The target is a DUF5615 domain-containing protein from Planctomycetota.

Target sequence: MRTVIRFHLDENMPKAVAEGLRLRGRDVTTTNEVGLLGASDPEQLSFAHKNGRVIVTQDDDLLTLAAEGSEHSGIVFWTAKRAMGQLIKELDALCYELSAKDMLGQIRFL

Starting minibinder: NPLKKLYEQLKKNLSEFKTAEKFSIEAAEAAYDFFARAFKKLLKKEGNPSKEIVKEIEEALKEFKELIEEKIKEQ

Here is the predicted structure of the unmutated complex.
């Protein structure tokens, strides 16, 4: 019941974010690692949802899909105005505050 | 009920921004824009939406916008 949040980072996220989260013991996949390079936004969102992962993105098109009713296991939208280190800290903190179940269908803005 | 779900998420996000240790105007603006867009789309799909939930969402969006305006003035 207390399932820990797992992340999926879309192709435009810096590699250092995945590395920083993994150094903190977080379970992370990236678009490149799962063979989704060049995949459409619906395919990225579907992959993350089927795998119960919160997707971390800078892409407003994923927000549009969510507003149109696409199912998801959580979205974190990063405006890129915050430093990468702060993003990593906040993603890590999110795992202490919320379970994966709590993030279903939720969108957080950082 | 999609409008009720939207309202619950909107209120949760508004509360998070109100209590944020470090307020990001850009993140708050992105959140406001998302909720406003989602609300408009759900209203077009809902044939006879509850007047109460519509009013509650409109008031929450107004509060969100006012919070952002206040934070801009403090900067």
């Amino acid at each position: 019941m207390r399932t820990v949040i797992r992340f999926h980072l879309d192709e435009n996220m810096p590699k250092a974010v995945a590395e920083g989260l993994r150094l903190r013991g977080r379970d992370v996949t990236t678009t490149n690692e799962v063979g989704l390079l060049g995949a459409s936004d619906p395919e990225q969102l579907s992959f993350a949802h089927k795998n119960g992962r919160v997707i971390v993105t800078q892409d407003d098109d994923l927000l549009t899909l969510a507003a149109e009713g696409s199912e998801h296991s959580g979205i974190v939208f990063w405006t890129a105005k915050r430093a990468m280190g702060q993003l990593i800290k906040e993603l890590d903190a999110l795992c202490y505050e919320l379970s994966a179940k709590d993030m279903l269908g939720q969108i957080r803005f950082l | 009920n999609p409008l009720k779900k939207l309202y619950e998420q909107l209120k949760k996000n508004l509360s998070e921004f109100k209590t944020a240790e470090k307020f990001s105007i850009e993140a708050a603006e992105a959140a406001y824009d998302f909720f406003a867009r989602a609300f408009k789309k759900l209203l077009k799909k809902e044939g006879n939406p509850s007047k109460e939930i519509v009013k509650e969402i409109e008031e929450a969006l107004k509060e969100f916008k006012e919070l952002i305006e206040e934070k801009i003035k403090e900067q």

All structures and binding outcomes here are predictions from modeled interfaces, not measurements.

## Variant 1: N13S

In helix 1 of the binder, N13 hydrogen-bonds to the backbone of target I107. What does N13S do?

Result: Computed binding goes down. S13 only grazes target F109, and serine is probably too short to reach the strand's backbone.

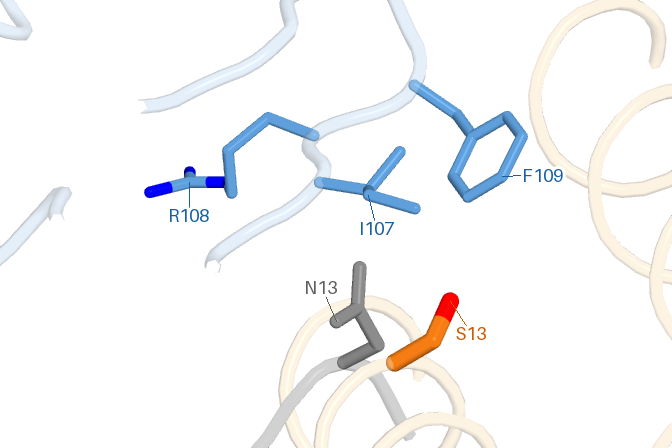
N13S beside target I107, R108 and F109, with the old side chain gray, the new one orange and target residues blue. Here and below, any dashes link polar atoms that lie close in one sampled model; only those that persist from model to model count as bonds in the text.

## Variant 2: R37E

Binder R37, in helix 2, forms a salt bridge with target D60 and a hydrogen bond with target T64. How does the charge reversal R37E fare?

Result: It is predicted to be harmful. E37 finds no stable partner, and its negative charge is likely unwelcome near D60.

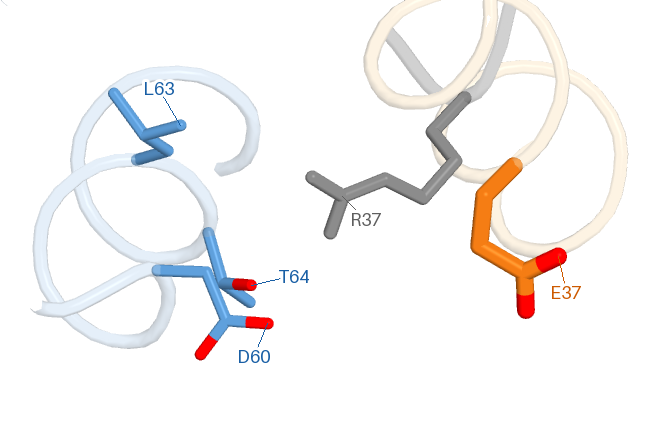
R37E with target D60, L63 and T64.

## Variant 3: N13Y+A27S

Binder N13 bonds to the target's I107 backbone, while A27 in helix 2 rests against target F109 and L110. What follows from N13Y+A27S?

Result: Computed binding drops sharply. The binder shifts, and both new residues touch F109, but the backbone bond and the L110 contact disappear. Either mutation could be responsible.

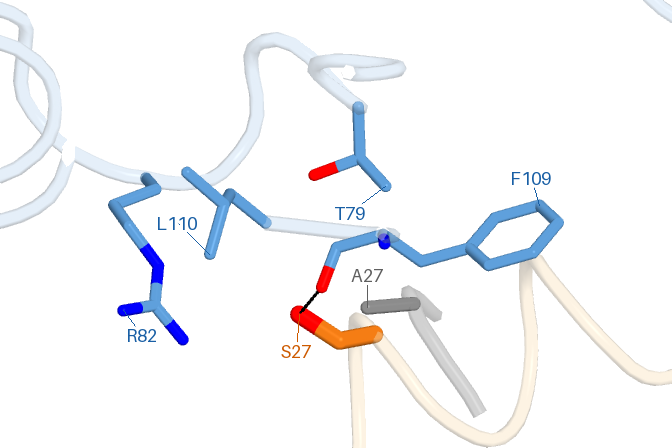
A27S with target T79, R82, F109 and L110.

## Variant 4: A38M

The binder's small A38, in helix 2, touches target A67. What happens with the longer side chain of A38M?

Result: Computed binding goes up greatly, and this becomes the working design. M38 covers target T64 as well as A67, while binder N13 and F35 gain contact with target F109. Flexible, nonpolar methionine probably fills space that alanine leaves empty.

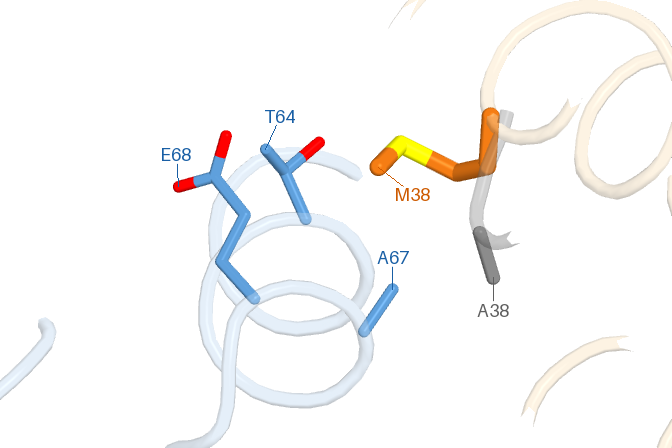
A38M with target T64, A67 and E68.

## Variant 5: Q9M

Binder Q9, in helix 1, now hydrogen-bonds to target Q106 and the backbone of G105 and I107. What is the effect of Q9M?

Result: The mutation is predicted to be damaging. M9 lies against target A67 and I107, but that packing apparently cannot replace the amide's hydrogen bonds.

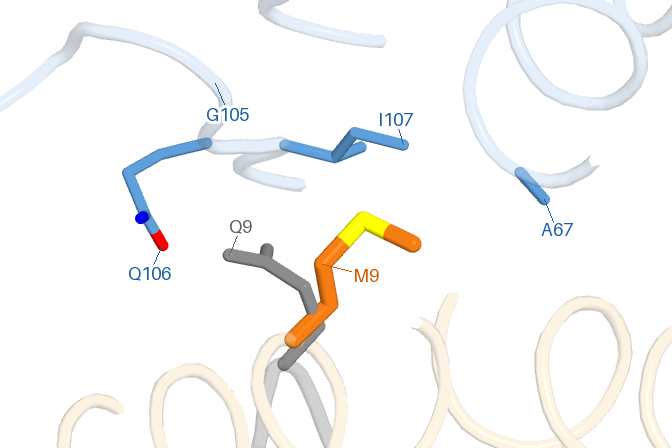
Q9M with target A67, G105, Q106 and I107.

## Variant 6: A31T+R37T

In the binder's helix 2, A31 sits against target F109 and R37 bonds to target T64. How does A31T+R37T fare?

Result: Computed binding falls steeply, and no reliable bound arrangement emerges. Branched threonine may crowd F109 or weaken the helix, but the two mutations cannot be separated.

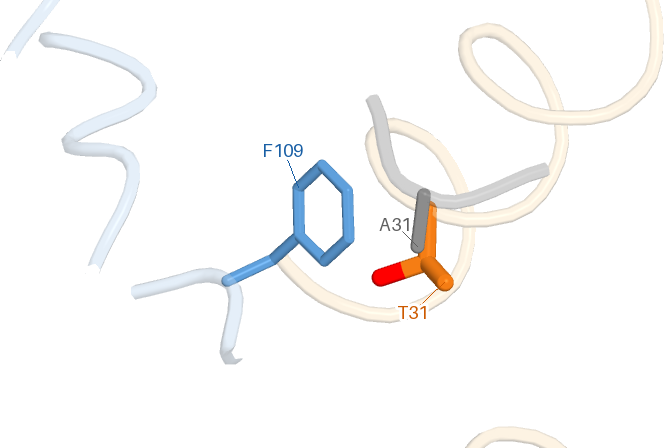
A31T with target F109.

## Variant 7: N13Q+K45N

Binder N13 bonds to the target's I107 backbone and touches F109, while K45 in helix 2 only brushes target E68. What does N13Q+K45N do?

Result: The pair is predicted to be very harmful. Q13 keeps asparagine's contacts, N45 has no lasting partner, and binder Q9 loses its bonds to target Q106 and I107. The longer amide may displace Q9, though losing a positive charge near E68 could also matter.

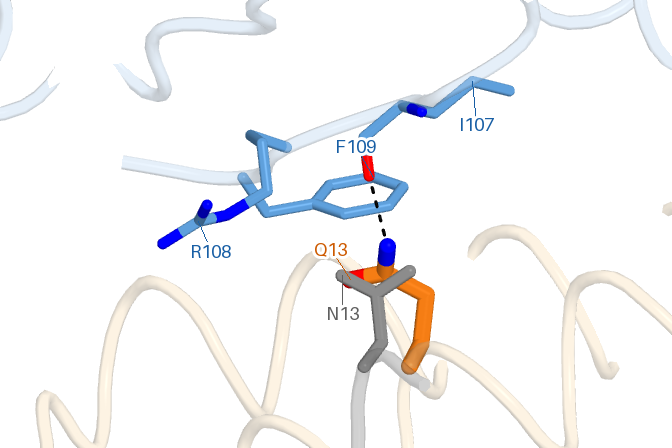
N13Q with target I107, R108 and F109.

## Variant 8: M38F

Binder M38 lies across target T64 and A67. What changes with the aromatic ring of M38F?

Result: Computed binding goes down. F38 touches A67 and E68 instead, and the binder's F34 and R37 lose contact with target I107 and T64, respectively. The rigid ring seems to fit less well than methionine.

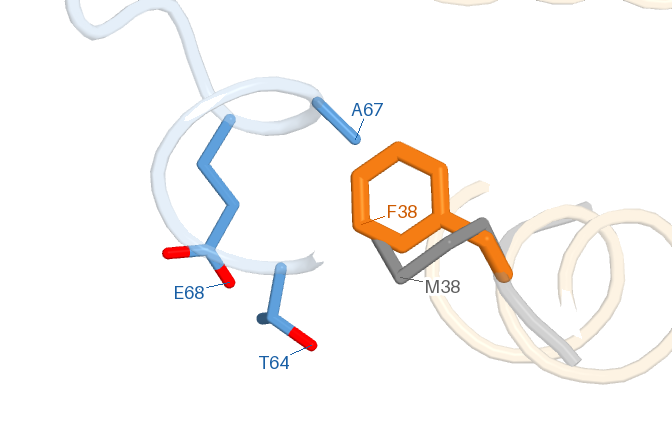
M38F with target T64, A67 and E68.

## Variant 9: R37Q

In the working design, R37 hydrogen-bonds to target T64. How does the neutral R37Q compare?

Result: It is predicted to be harmless, with no clear gain, so the working design keeps arginine. Q37 makes no persistent target contact. The T64 bond thus looks dispensable here, suggesting that R37E suffered partly from its negative charge.

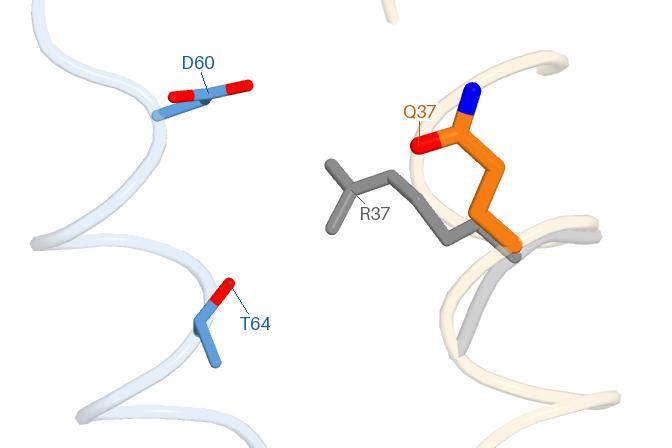
R37Q with target D60 and T64.

## Variant 10: K22D

K22, in a binder loop, only skims target Q86. What comes of K22D?

Result: Computed binding stays about level, and the mutation is not kept. D22 gains a salt bridge with target R82 and a hydrogen bond with Q86, but repulsion from nearby target E90 may cancel the benefit.

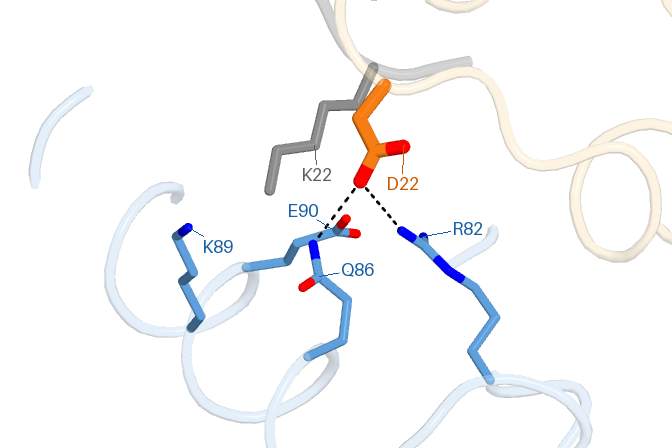
K22D with target R82, Q86, K89 and E90.

## Variant 11: F34Y

Binder F34, in helix 2, nestles among target L63, A67, I107 and F109. What does the added hydroxyl of F34Y do?

Result: It is predicted to be severely damaging. Y34 keeps those neighbors and hydrogen-bonds to the L63 backbone, while binder R37 loses its bond to target T64. Burying a polar group in this nonpolar pocket probably costs more than the new bond repays.

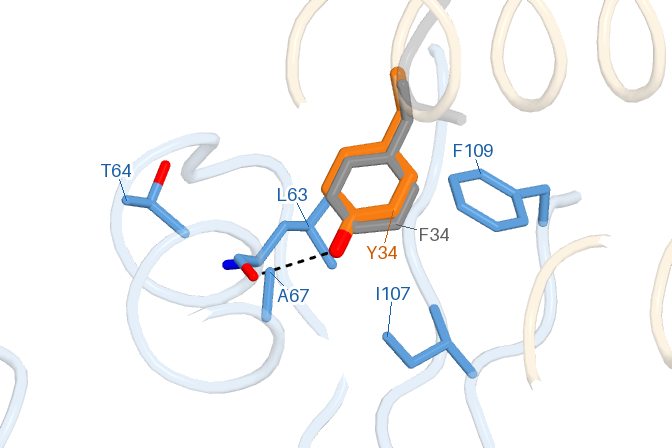
F34Y with target L63, T64, A67, I107 and F109.

## Variant 12: F35Y+R37L

In helix 2, binder F35 touches target F109 and R37 bonds to target T64. What is the outcome of F35Y+R37L?

Result: Computed binding declines. Y35 still meets F109, L37 holds no steady contact, and binder Q9 loses its bond to the target's I107 backbone. Since R37Q gives up the T64 bond without harm, that loss alone is an unlikely explanation, and either mutation may be at fault.

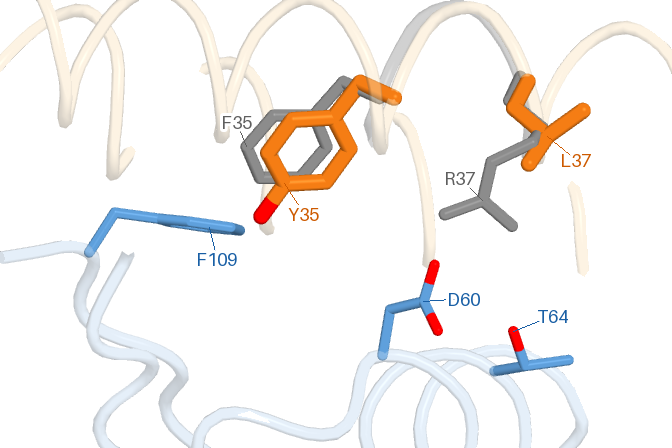
F35Y+R37L with target D60, T64 and F109.

## Variant 13: E26P

Near the start of the binder's helix 2, E26 leans on target K81. How does E26P fare?

Result: It is predicted to be helpful and joins A38M in the working design. P26 still touches K81, so the local contacts do not explain the gain. Proline is often accommodated in a helix's first turn, and may suit this spot better than glutamate.

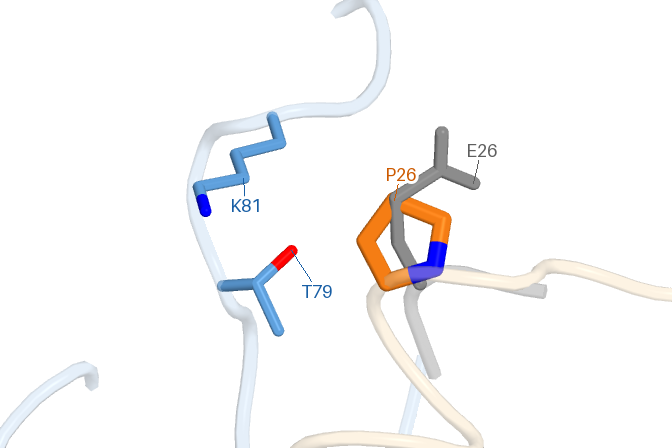
E26P with target T79 and K81.

## Variant 14: S24N+L42F

The binder's loop residue S24 touches target R82, and L42 in helix 2 hardly reaches target A67. What does S24N+L42F do?

Result: Computed binding goes up, and both mutations enter the working design. N24 adds a hydrogen bond to R82, while F42 lies against target A67 and E68. The longer reach of either side chain could account for the gain.

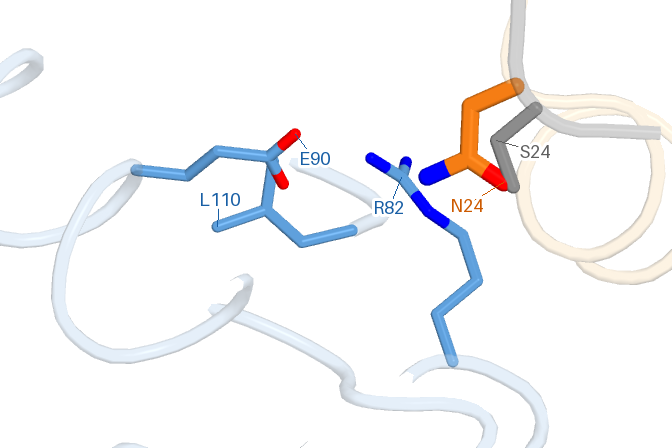
S24N with target R82, E90 and L110.

## Variant 15: A31Q

Binder A31 sits against target F109. What happens when A31Q lengthens it?

Result: Computed binding goes down sharply. Q31 still touches F109, but binder N13, F34 and R37 lose contact with target F109, I107 and T64, respectively. The larger side chain probably wedges the surfaces apart, consistent with the earlier variant containing A31T.

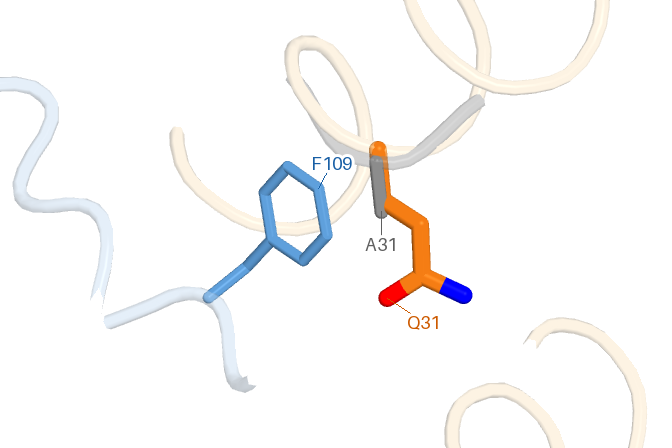
A31Q with target F109.

## Variant 16: P26S

Binder P26 now rests on target T79 and K81. What is the effect of P26S?

Result: The mutation is predicted to be tolerated, with little change, and proline stays. S26 hydrogen-bonds to T79 and still touches K81. The earlier gain may therefore owe more to replacing glutamate with a compact, neutral residue than to proline's rigidity.

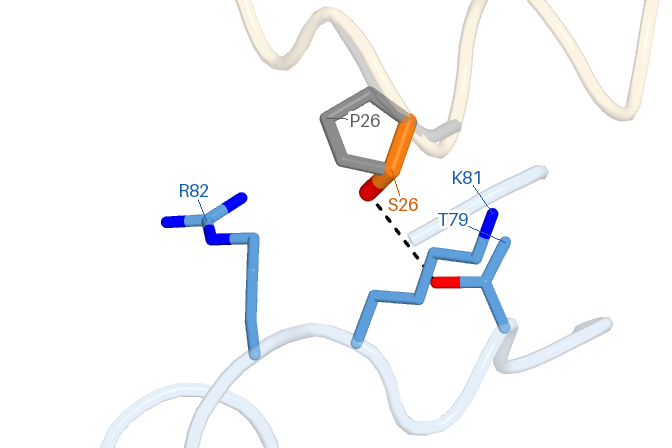
P26S with target T79, K81 and R82.

## What the predictions favor

The best design carries S24N+E26P+A38M+L42F, and its computed binding is far above that of the start.

Final sequence: NPLKKLYEQLKKNLSEFKTAEKFNIPAAEAAYDFFARMFKKFLKKEGNPSKEIVKEIEEALKEFKELIEEKIKEQ

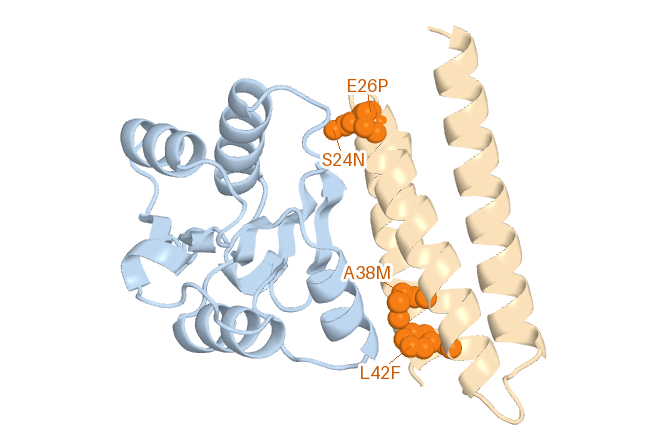
The whole final complex, with the target pale blue, the binder pale orange and side chains that differ from the start as orange spheres.

The predictions favor a nonpolar core against the target's L63, A67, I107 and F109: phenylalanine at binder position 34, small alanine at 31, and flexible methionine at 38 reaching T64. Beside this core, the amides of binder Q9 and N13 are preferred for bonding to the target's exposed strand backbone at I107.

The edges appear more forgiving. Binder position 26 takes proline or serine, and 37 takes arginine or glutamine. Binder N24 near target R82 and F42 over target A67 and E68 are supported only as a pair.

On the binder, the predictions argue against a hydroxyl on the ring at 34, added bulk at 31, phenylalanine at 38, methionine at 9, serine at 13, and a negative charge at 37 facing target D60.